Client: My target is a putative early transcription factor 70 kDa subunit (VETF small subunit) from Clostridium, possibly just one domain: MGKFNSVKRKIYFKIYKRRENTNITKIIKNSMYVKQNINNESVIGYIKFINEIDIPSRNLCKNIIIETYKEIKKNINVKDSIKSDLRILLECKGVSFIY

My starting nanobody is: ELQLVESGGGLVQAGGSLTVSCAASFFTLEYFRVGWSRQAPGKERELVAGIKSKGRTYYADTVKGRFTISRDNAKNTLYLQMNSLKPEDTAMYYCAVIQQPPGQRKDEYYWGQGTQVTVSG

Predicted starting complex, target first:
């Protein structure tokens, strides 16, 4: 009973860590991609990407997303409503901002 | 502020049909994973239907085949069509943004005031 439970916890933790690492990689790639060509379509794509993933609680992931949002926010080629949608989504995901 | 306003609830006979609506303000509903939850007195809130930004839907086993979730992007409105209603469907129905903030276990982040559905019979 205790040994069996310990093995289950180790397997669960290993699977969770693999998913976390995959999501970190996806966040890096998608954040780099949207920053290379910031426009309405690419930012909508970024919103949909962020909506579909679990954001790891590590500061690296949050900082990459916050930095990406700041670049999008200042870009004149993106509608204010789309910028607002991204900000709201990030708040829902627990990514804090300082204005 | 993100705002969700449910409407369309009421009293309906068992076997009947009802559509509830959710008007969203201050965000574009299409880009978010949204859905319907319900809470009967003395029971935990239950996610009954969801729709992803890409359109893929989810239904709880207890409502599958009877309920249909849909989204009207032009009206920024979410719907739940409820057919073949049963007394056990009686609950307050809430429109919700379905997100999981880091470190939290719940899948629902925001919800409105709810609309009461009462099935008699």
């Amino acid at each position: 009973m205790g040994k069996f439970n310990s093995v289950k916890r180790k397997i669960y933790f290993k699977i969770y860590k693999r998913r976390e690492n995959t999501n970190i990689t996806k966040i890096i790639k998608n954040s780099m991609y949207v920053k290379q060509n910031i426009n309405n379509e690419s930012v909508i794509g970024y919103i949909k990407f962020i909506n579909e993933i679990d954001i790891p609680s590590r500061n690296l992931c949050k900082n990459i997303i916050i930095e990406t949002y700041k670049e999008i926010k200042k870009n004149i080629n993106v509608k204010d409503s789309i910028k607002s949608d991204l900000r709201i989504l990030l708040e829902c995901k627990g990514v804090s901002f300082i204005y | 502020e993100l705002q969700l306003v449910e409407s369309g609830g009421g009293l309906v006979q068992a076997g009947g049909s009802l559509t509830v609506s959710c008007a969203a303000s201050f965000f574009t509903l299409e880009y978010f994973r949204v859905g319907w939850s319900r809470q009967a007195p003395g029971k935990e809130r239950e996610l009954v239907a969801g729709i992803k930004s890409k359109g893929r839907t989810y239904y709880a086993d207890t409502v599958k085949g009877r309920f249909t979730i849909s989204r009207d992007n032009a009206k920024n409105t979410l719907y739940l069509q409820m057919n073949s209603l049963k007394p056990e469907d009686t609950a307050m129905y809430y429109c919700a943004v379905i997100q999981q903030p880091p470190g939290q276990r719940k899948d629902e982040y925001y919800w409105g005031q709810g609309t009461q559905v009462t099935v008699s019979g």

How does it sit?

Consultant: Every structure and outcome here comes from computation rather than experiment. Numbering is sequential along each chain, not an antibody scheme. In CDR1, T28 hydrogen-bonds to target D85, Y31 lies against target I44, I47, K48 and D85, and F32 covers target I88 and L89. Binder R33 and CDR2's K52 form salt bridges with target E52. In CDR3, Q99, Y109 and Y110 gather around target C92, and P102 rests on target S57. The best design so far serves as the template for each candidate.

Client: Is the effect of F26I+T28S+Y109L+Y110R on affinity positive, negative, or null?

Consultant: Negative, as predicted, with no reliable pose. Serine keeps a hydroxyl for target D85, but both aromatic rings leave target C92, which may cost packing.

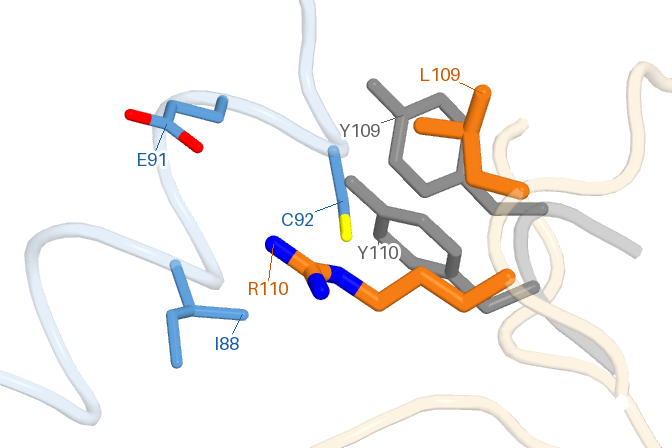
Y109L and Y110R near target I88, E91 and C92, with old side chains gray, new ones orange and target residues blue. Each close-up shows one of several predicted models, with close polar atoms joined by dashes; only those that persist from model to model count as bonds in the text.

Client: Does the nanobody bind better with T28N+Y31F+K52R+P102L?

Consultant: No, it is predicted to bind worse, and its placement is uncertain. Position 31 stays aromatic and 52 positive, but asparagine may not reproduce threonine's hydrogen bonding to target D85.

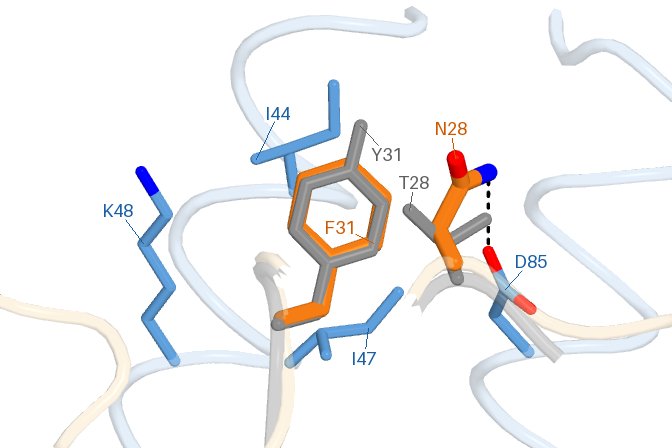
Y31F and T28N with target I44, I47, K48 and D85.

Client: Is F32L+K52N+P101Y+Y109F favourable or unfavourable for binding?

Consultant: Unfavourable in the prediction, which gives no dependable pose. Removing the ring over target I88 and L89 and a charge facing target E52 could both contribute.

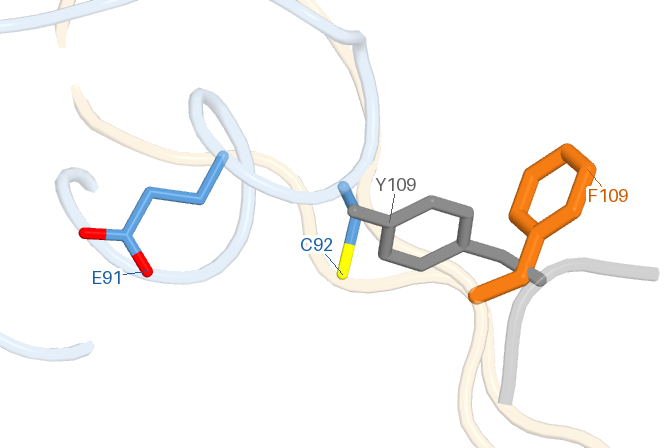
Y109F laid onto the template's pose, beside target E91 and C92.

Client: What effect does R33N+P102Y have on affinity?

Consultant: A strongly positive predicted effect, so this becomes the template. Binder N33 only grazes target N51 and E52, giving up arginine's salt bridge, and Y102 has no steady partner where proline meets target S57. Binder Y31 and Q99 also lose some packing. These contacts do not explain the gain.

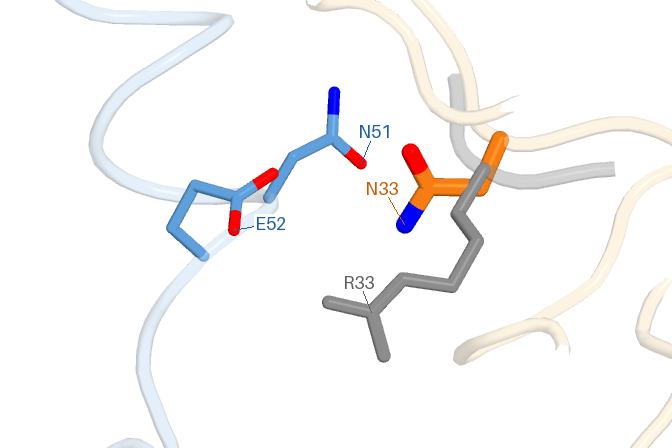
R33N with target N51 and E52.

Client: Does Y31P+F32Y+S53R+Y109F improve binding?

Consultant: No, predicted binding is far worse, without a credible pose. Proline removes the ring against target I44 and D85, and may distort a backbone that hydrogen-bonds to target N51.

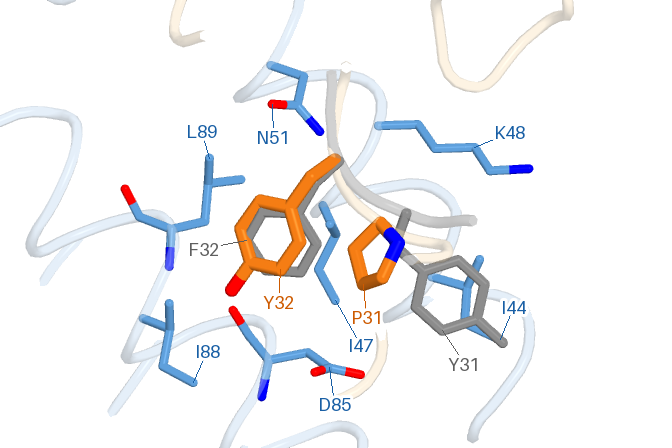
Y31P and F32Y laid onto the template's pose, near target I44, N51, D85 and I88.

Client: Is T28N+N33Y+K52R+Y109I favourable or unfavourable?

Consultant: Strongly unfavourable, as modelled. The substitutions alter side chains that hydrogen-bond to target D85, pair with target E52 and touch target C92. With no trustworthy pose, the cause stays open.

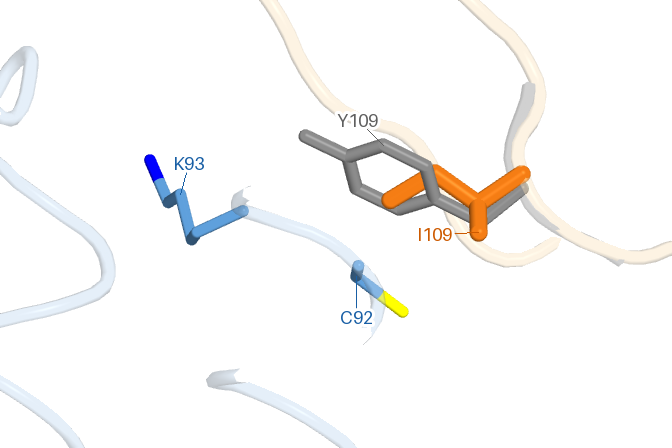
Y109I laid onto the template's pose, beside target C92 and K93.

Client: Is Y31F+F32Y+K54S+Y109I positive, negative, or null for affinity?

Consultant: Predicted to be very negative, with no settled placement. CDR1 loses a hydroxyl at 31 and gains one at 32, where it may suit the nonpolar target I88 and L89 poorly. The side chains at 54 and 109, which touch target E52 and C92 respectively, also shrink.

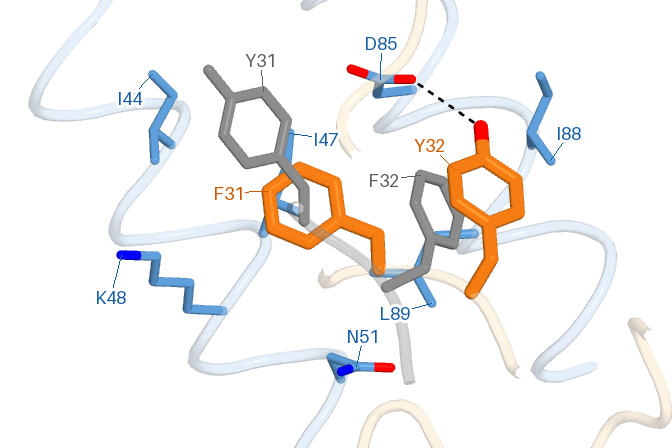
Y31F and F32Y with target I44, D85, I88 and L89.

Client: Is binding better with T28H+F32R+S53K+Y109W?

Consultant: No, it is expected to be far worse. No clear pose emerges, but arginine would bring charge to target I88 and L89, and lysine at 53 might repel target K48.

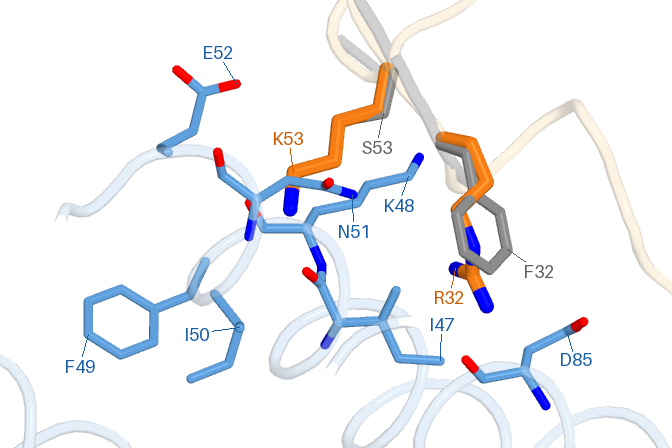
F32R and S53K laid onto the template's pose, near target K48, N51, E52 and D85.

Client: Would you call T28N+F32A+N33L+Y109T favourable or unfavourable?

Consultant: Highly unfavourable by prediction, and the pose is unresolved. Alanine and threonine are much smaller than the rings they replace, so they probably cover target I88, L89 and C92 less well.

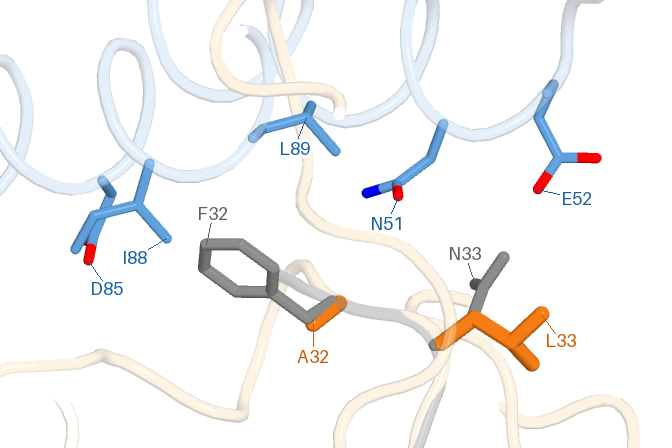
F32A and N33L laid onto the template's pose, near target N51, E52, I88 and L89.

Client: Which way does F26G+Y31L+N33Y+E108R move affinity?

Consultant: Downward, in the prediction. Binder L31 keeps the backbone hydrogen bond to target N51 but trades target I44 for I47 and K48. Binder Y33 adds a backbone bond to target N51, while position 26 stays peripheral and 108 stays clear of the target. Packing even grows elsewhere, so the contacts give no clear reason for the drop.

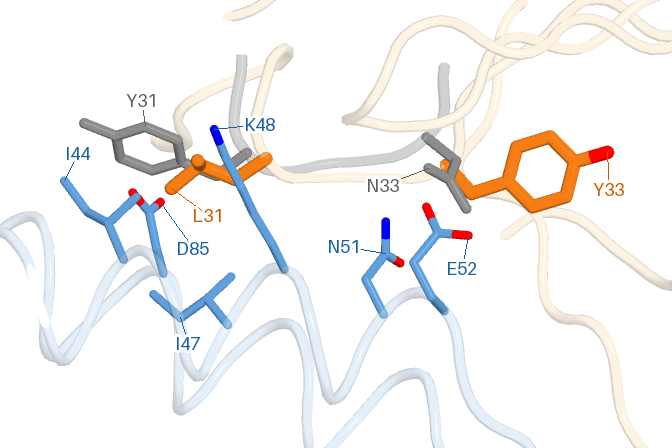
Y31L and N33Y with target I44, I47, K48, N51 and E52.

Client: Does the nanobody bind better with E30Y+Y109F?

Consultant: No, far worse as computed, with no reliable pose. Binder E30's salt bridge to target K48 is impossible for tyrosine. That is a plausible cause, although the hydroxyl at 109, near target C92, goes too.

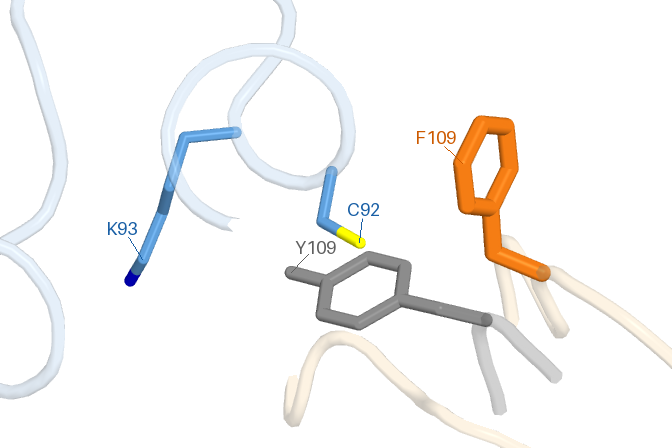
Y109F with target C92 and K93.

Client: Is F27H+F32W+K52E+Y109L favourable or unfavourable?

Consultant: Very unfavourable in the model, which cannot place it confidently. Glutamate at binder 52 would face target E52 with a like charge instead of a salt bridge, and tryptophan may crowd target I88 and L89.

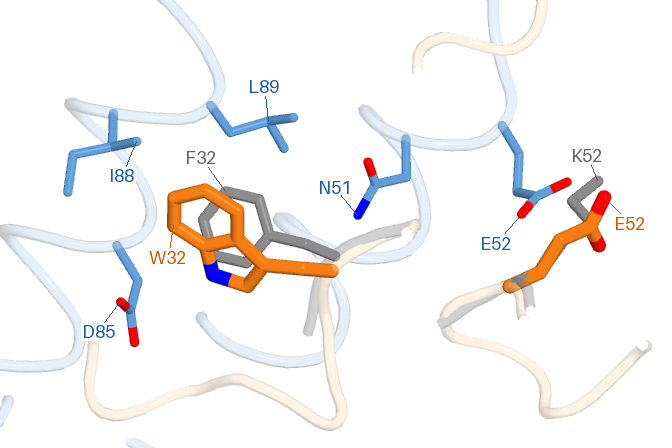
F32W and K52E laid onto the template's pose, near target E52, D85, I88 and L89.

Client: Is the effect of K52R+K54S+Q99T+Q100R positive, negative, or null?

Consultant: Positive for predicted affinity, and this candidate becomes the template. Position 100, previously without a steady partner, now forms a salt bridge to target D54 and a backbone hydrogen bond to target K93. Binder T99 settles against target C92, R52 keeps the bridge to target E52, and S54 gives up lysine's contact there.

The pose also shifts: binder N33 hydrogen-bonds to target E52, P101 meets target K93, and Y109 leaves target C92. The new charge pair may drive the gain, but no candidate isolates it.

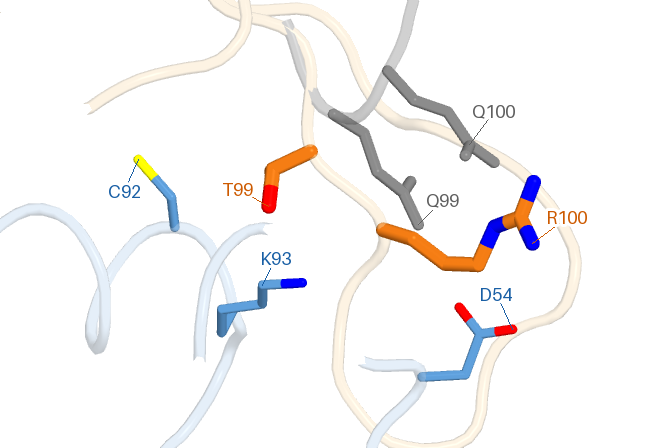
Q99T and Q100R with target D54, C92 and K93.

Client: Does F26A+F32S+S53D+Y110F make it bind better?

Consultant: No, predicted binding is far worse, with no convincing pose. Serine removes the ring against target I88 and L89. Aspartate at 53 could pair with target K48 but might be repelled by target E52, and F110 lacks the hydroxyl that bonds to target C92's backbone.

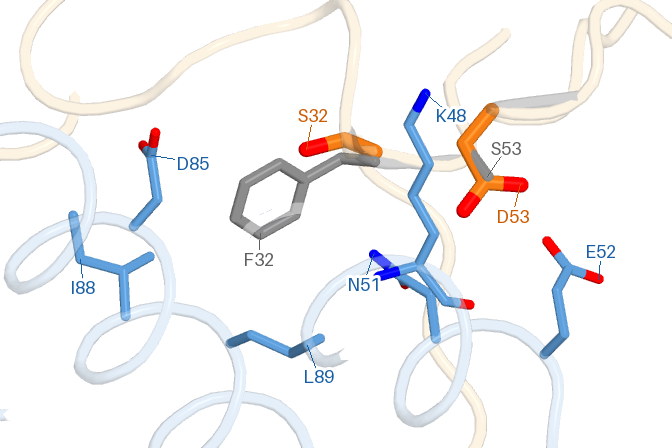
F32S and S53D laid onto the template's pose, near target K48, E52, I88 and L89.

Client: Is F27I+N33R+R52K+S53T favourable or unfavourable?

Consultant: Favourable, as predicted, and it is carried forward as the template. Where serine rests on target K48, T53 also contacts target N51 and E52, hydrogen-bonding to the latter through backbone and side chain. Binder R33 turns a hydrogen bond to target E52 into a salt bridge, while K52 now only brushes it. Binder I27 lies against target I88 as F32 lets go of it. The closer engagement of target E52 plausibly helps.

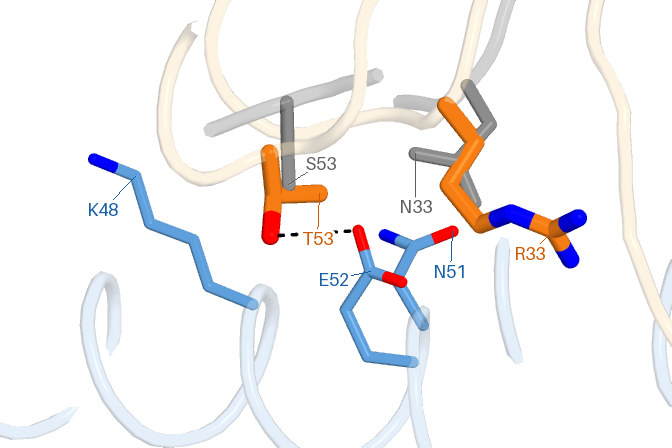
S53T and N33R with target K48, N51 and E52.

Client: How does I27Y+R33Q affect affinity?

Consultant: The predicted effect is strongly negative. Binder Y27 still meets target I88, but Q33 exchanges the salt bridge to target E52 for a backbone bond to target N51. Binder I98 and T99 gain bonds to that asparagine while Y31 loses its own. The lost charge may matter in this template, although the earlier candidate with R33N does well without it, and Y27 could share the blame.

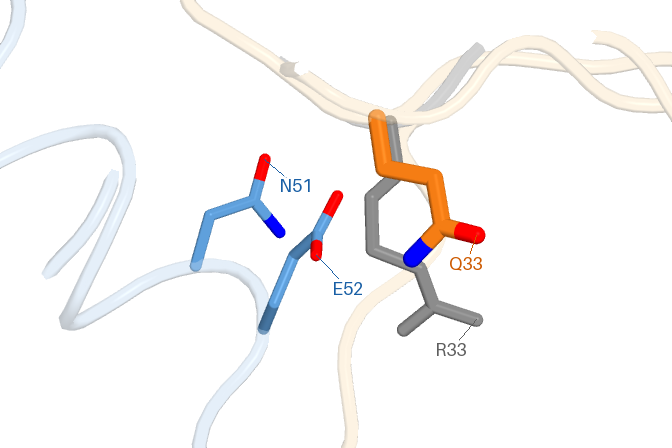
R33Q with target N51 and E52.

Client: Does it bind better with S54N+Y110F?

Consultant: No, about the same by prediction, so the template stays. Position 54 has no stable contact either way. Binder F110 remains against target C92 but loses the hydrogen bond to its backbone, while T99 gains one to target K93. The hydroxyl seems dispensable, or its loss is offset.

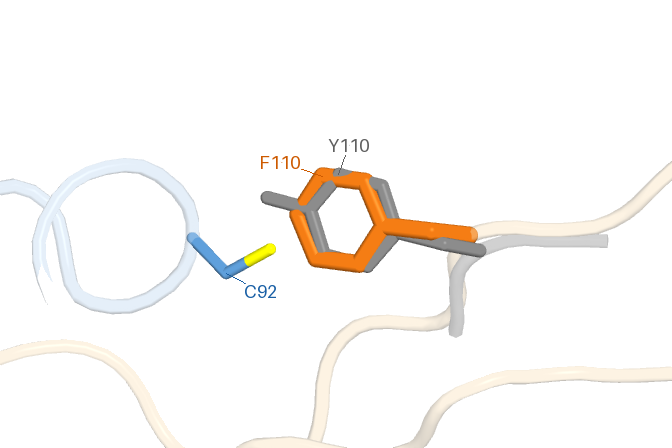
Y110F with target C92.

Client: Is T28S+F32N+Y102P+G103D favourable or unfavourable?

Consultant: Strongly unfavourable as modelled, with no dependable pose. In this template, Y102 nestles among target I55, S57, R58 and K62 and bonds to the backbones of target R58 and K93, while G103 pairs with target I55's backbone. Proline lacks both the aromatic ring and the backbone NH, and aspartate may not fit where glycine does. Polar N32 may also suit target L89 poorly.

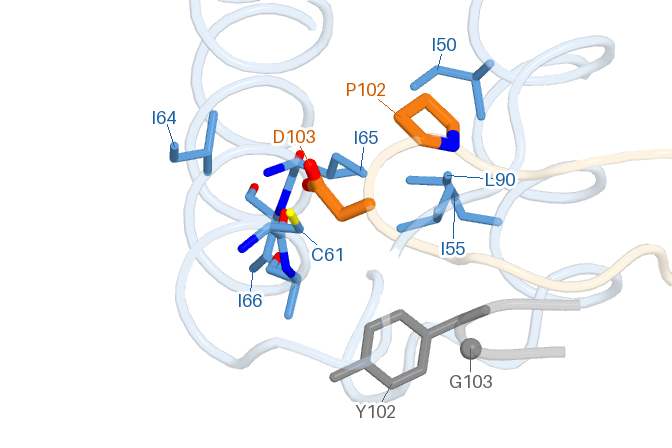
Y102P and G103D laid onto the template's pose, near target I55, C61, K62 and I65.

Client: Which design is best overall?

Consultant: The one carrying F27I+S53T+K54S+Q99T+Q100R+P102Y, with binder R33 and K52 back as they start. It has a confidently modelled interface and is predicted to bind far better than the starting design.

Its sequence is: ELQLVESGGGLVQAGGSLTVSCAASFITLEYFRVGWSRQAPGKERELVAGIKTSGRTYYADTVKGRFTISRDNAKNTLYLQMNSLKPEDTAMYYCAVITRPYGQRKDEYYWGQGTQVTVSG

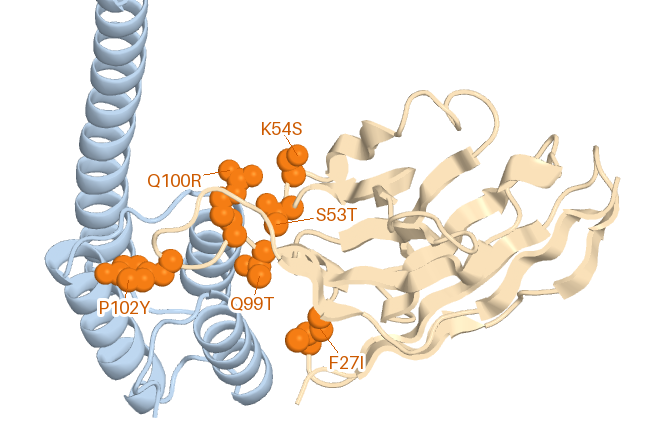
The whole final complex, with the target pale blue, the binder pale orange and side chains that differ from the start as orange spheres.

Client: What does this target want from a binder?

Consultant: Substitutions come in groups, so individual preferences are inferences. Along the target's helices, the predictions favour nonpolar packing from binder I27, Y31 and F32 against target I88, I44 and L89 respectively, with T28 hydrogen-bonding to target D85. They also favour complementary charges: binder E30 for target K48, R100 for target D54, and R33, supported by the small hydroxyl-bearing T53, for target E52. In CDR3, they favour T99 and an aromatic ring at 110 against target C92, and tyrosine at 102 followed by glycine along the target loop from I55 to R58.

They argue against acidic residues facing target E52, proline at binder 31 or 102 in this interface, and removing E30's charge. Every candidate that replaces binder T28, Y31, F32 or Y109 is predicted to bind worse, even with similar side chains, though always alongside other substitutions.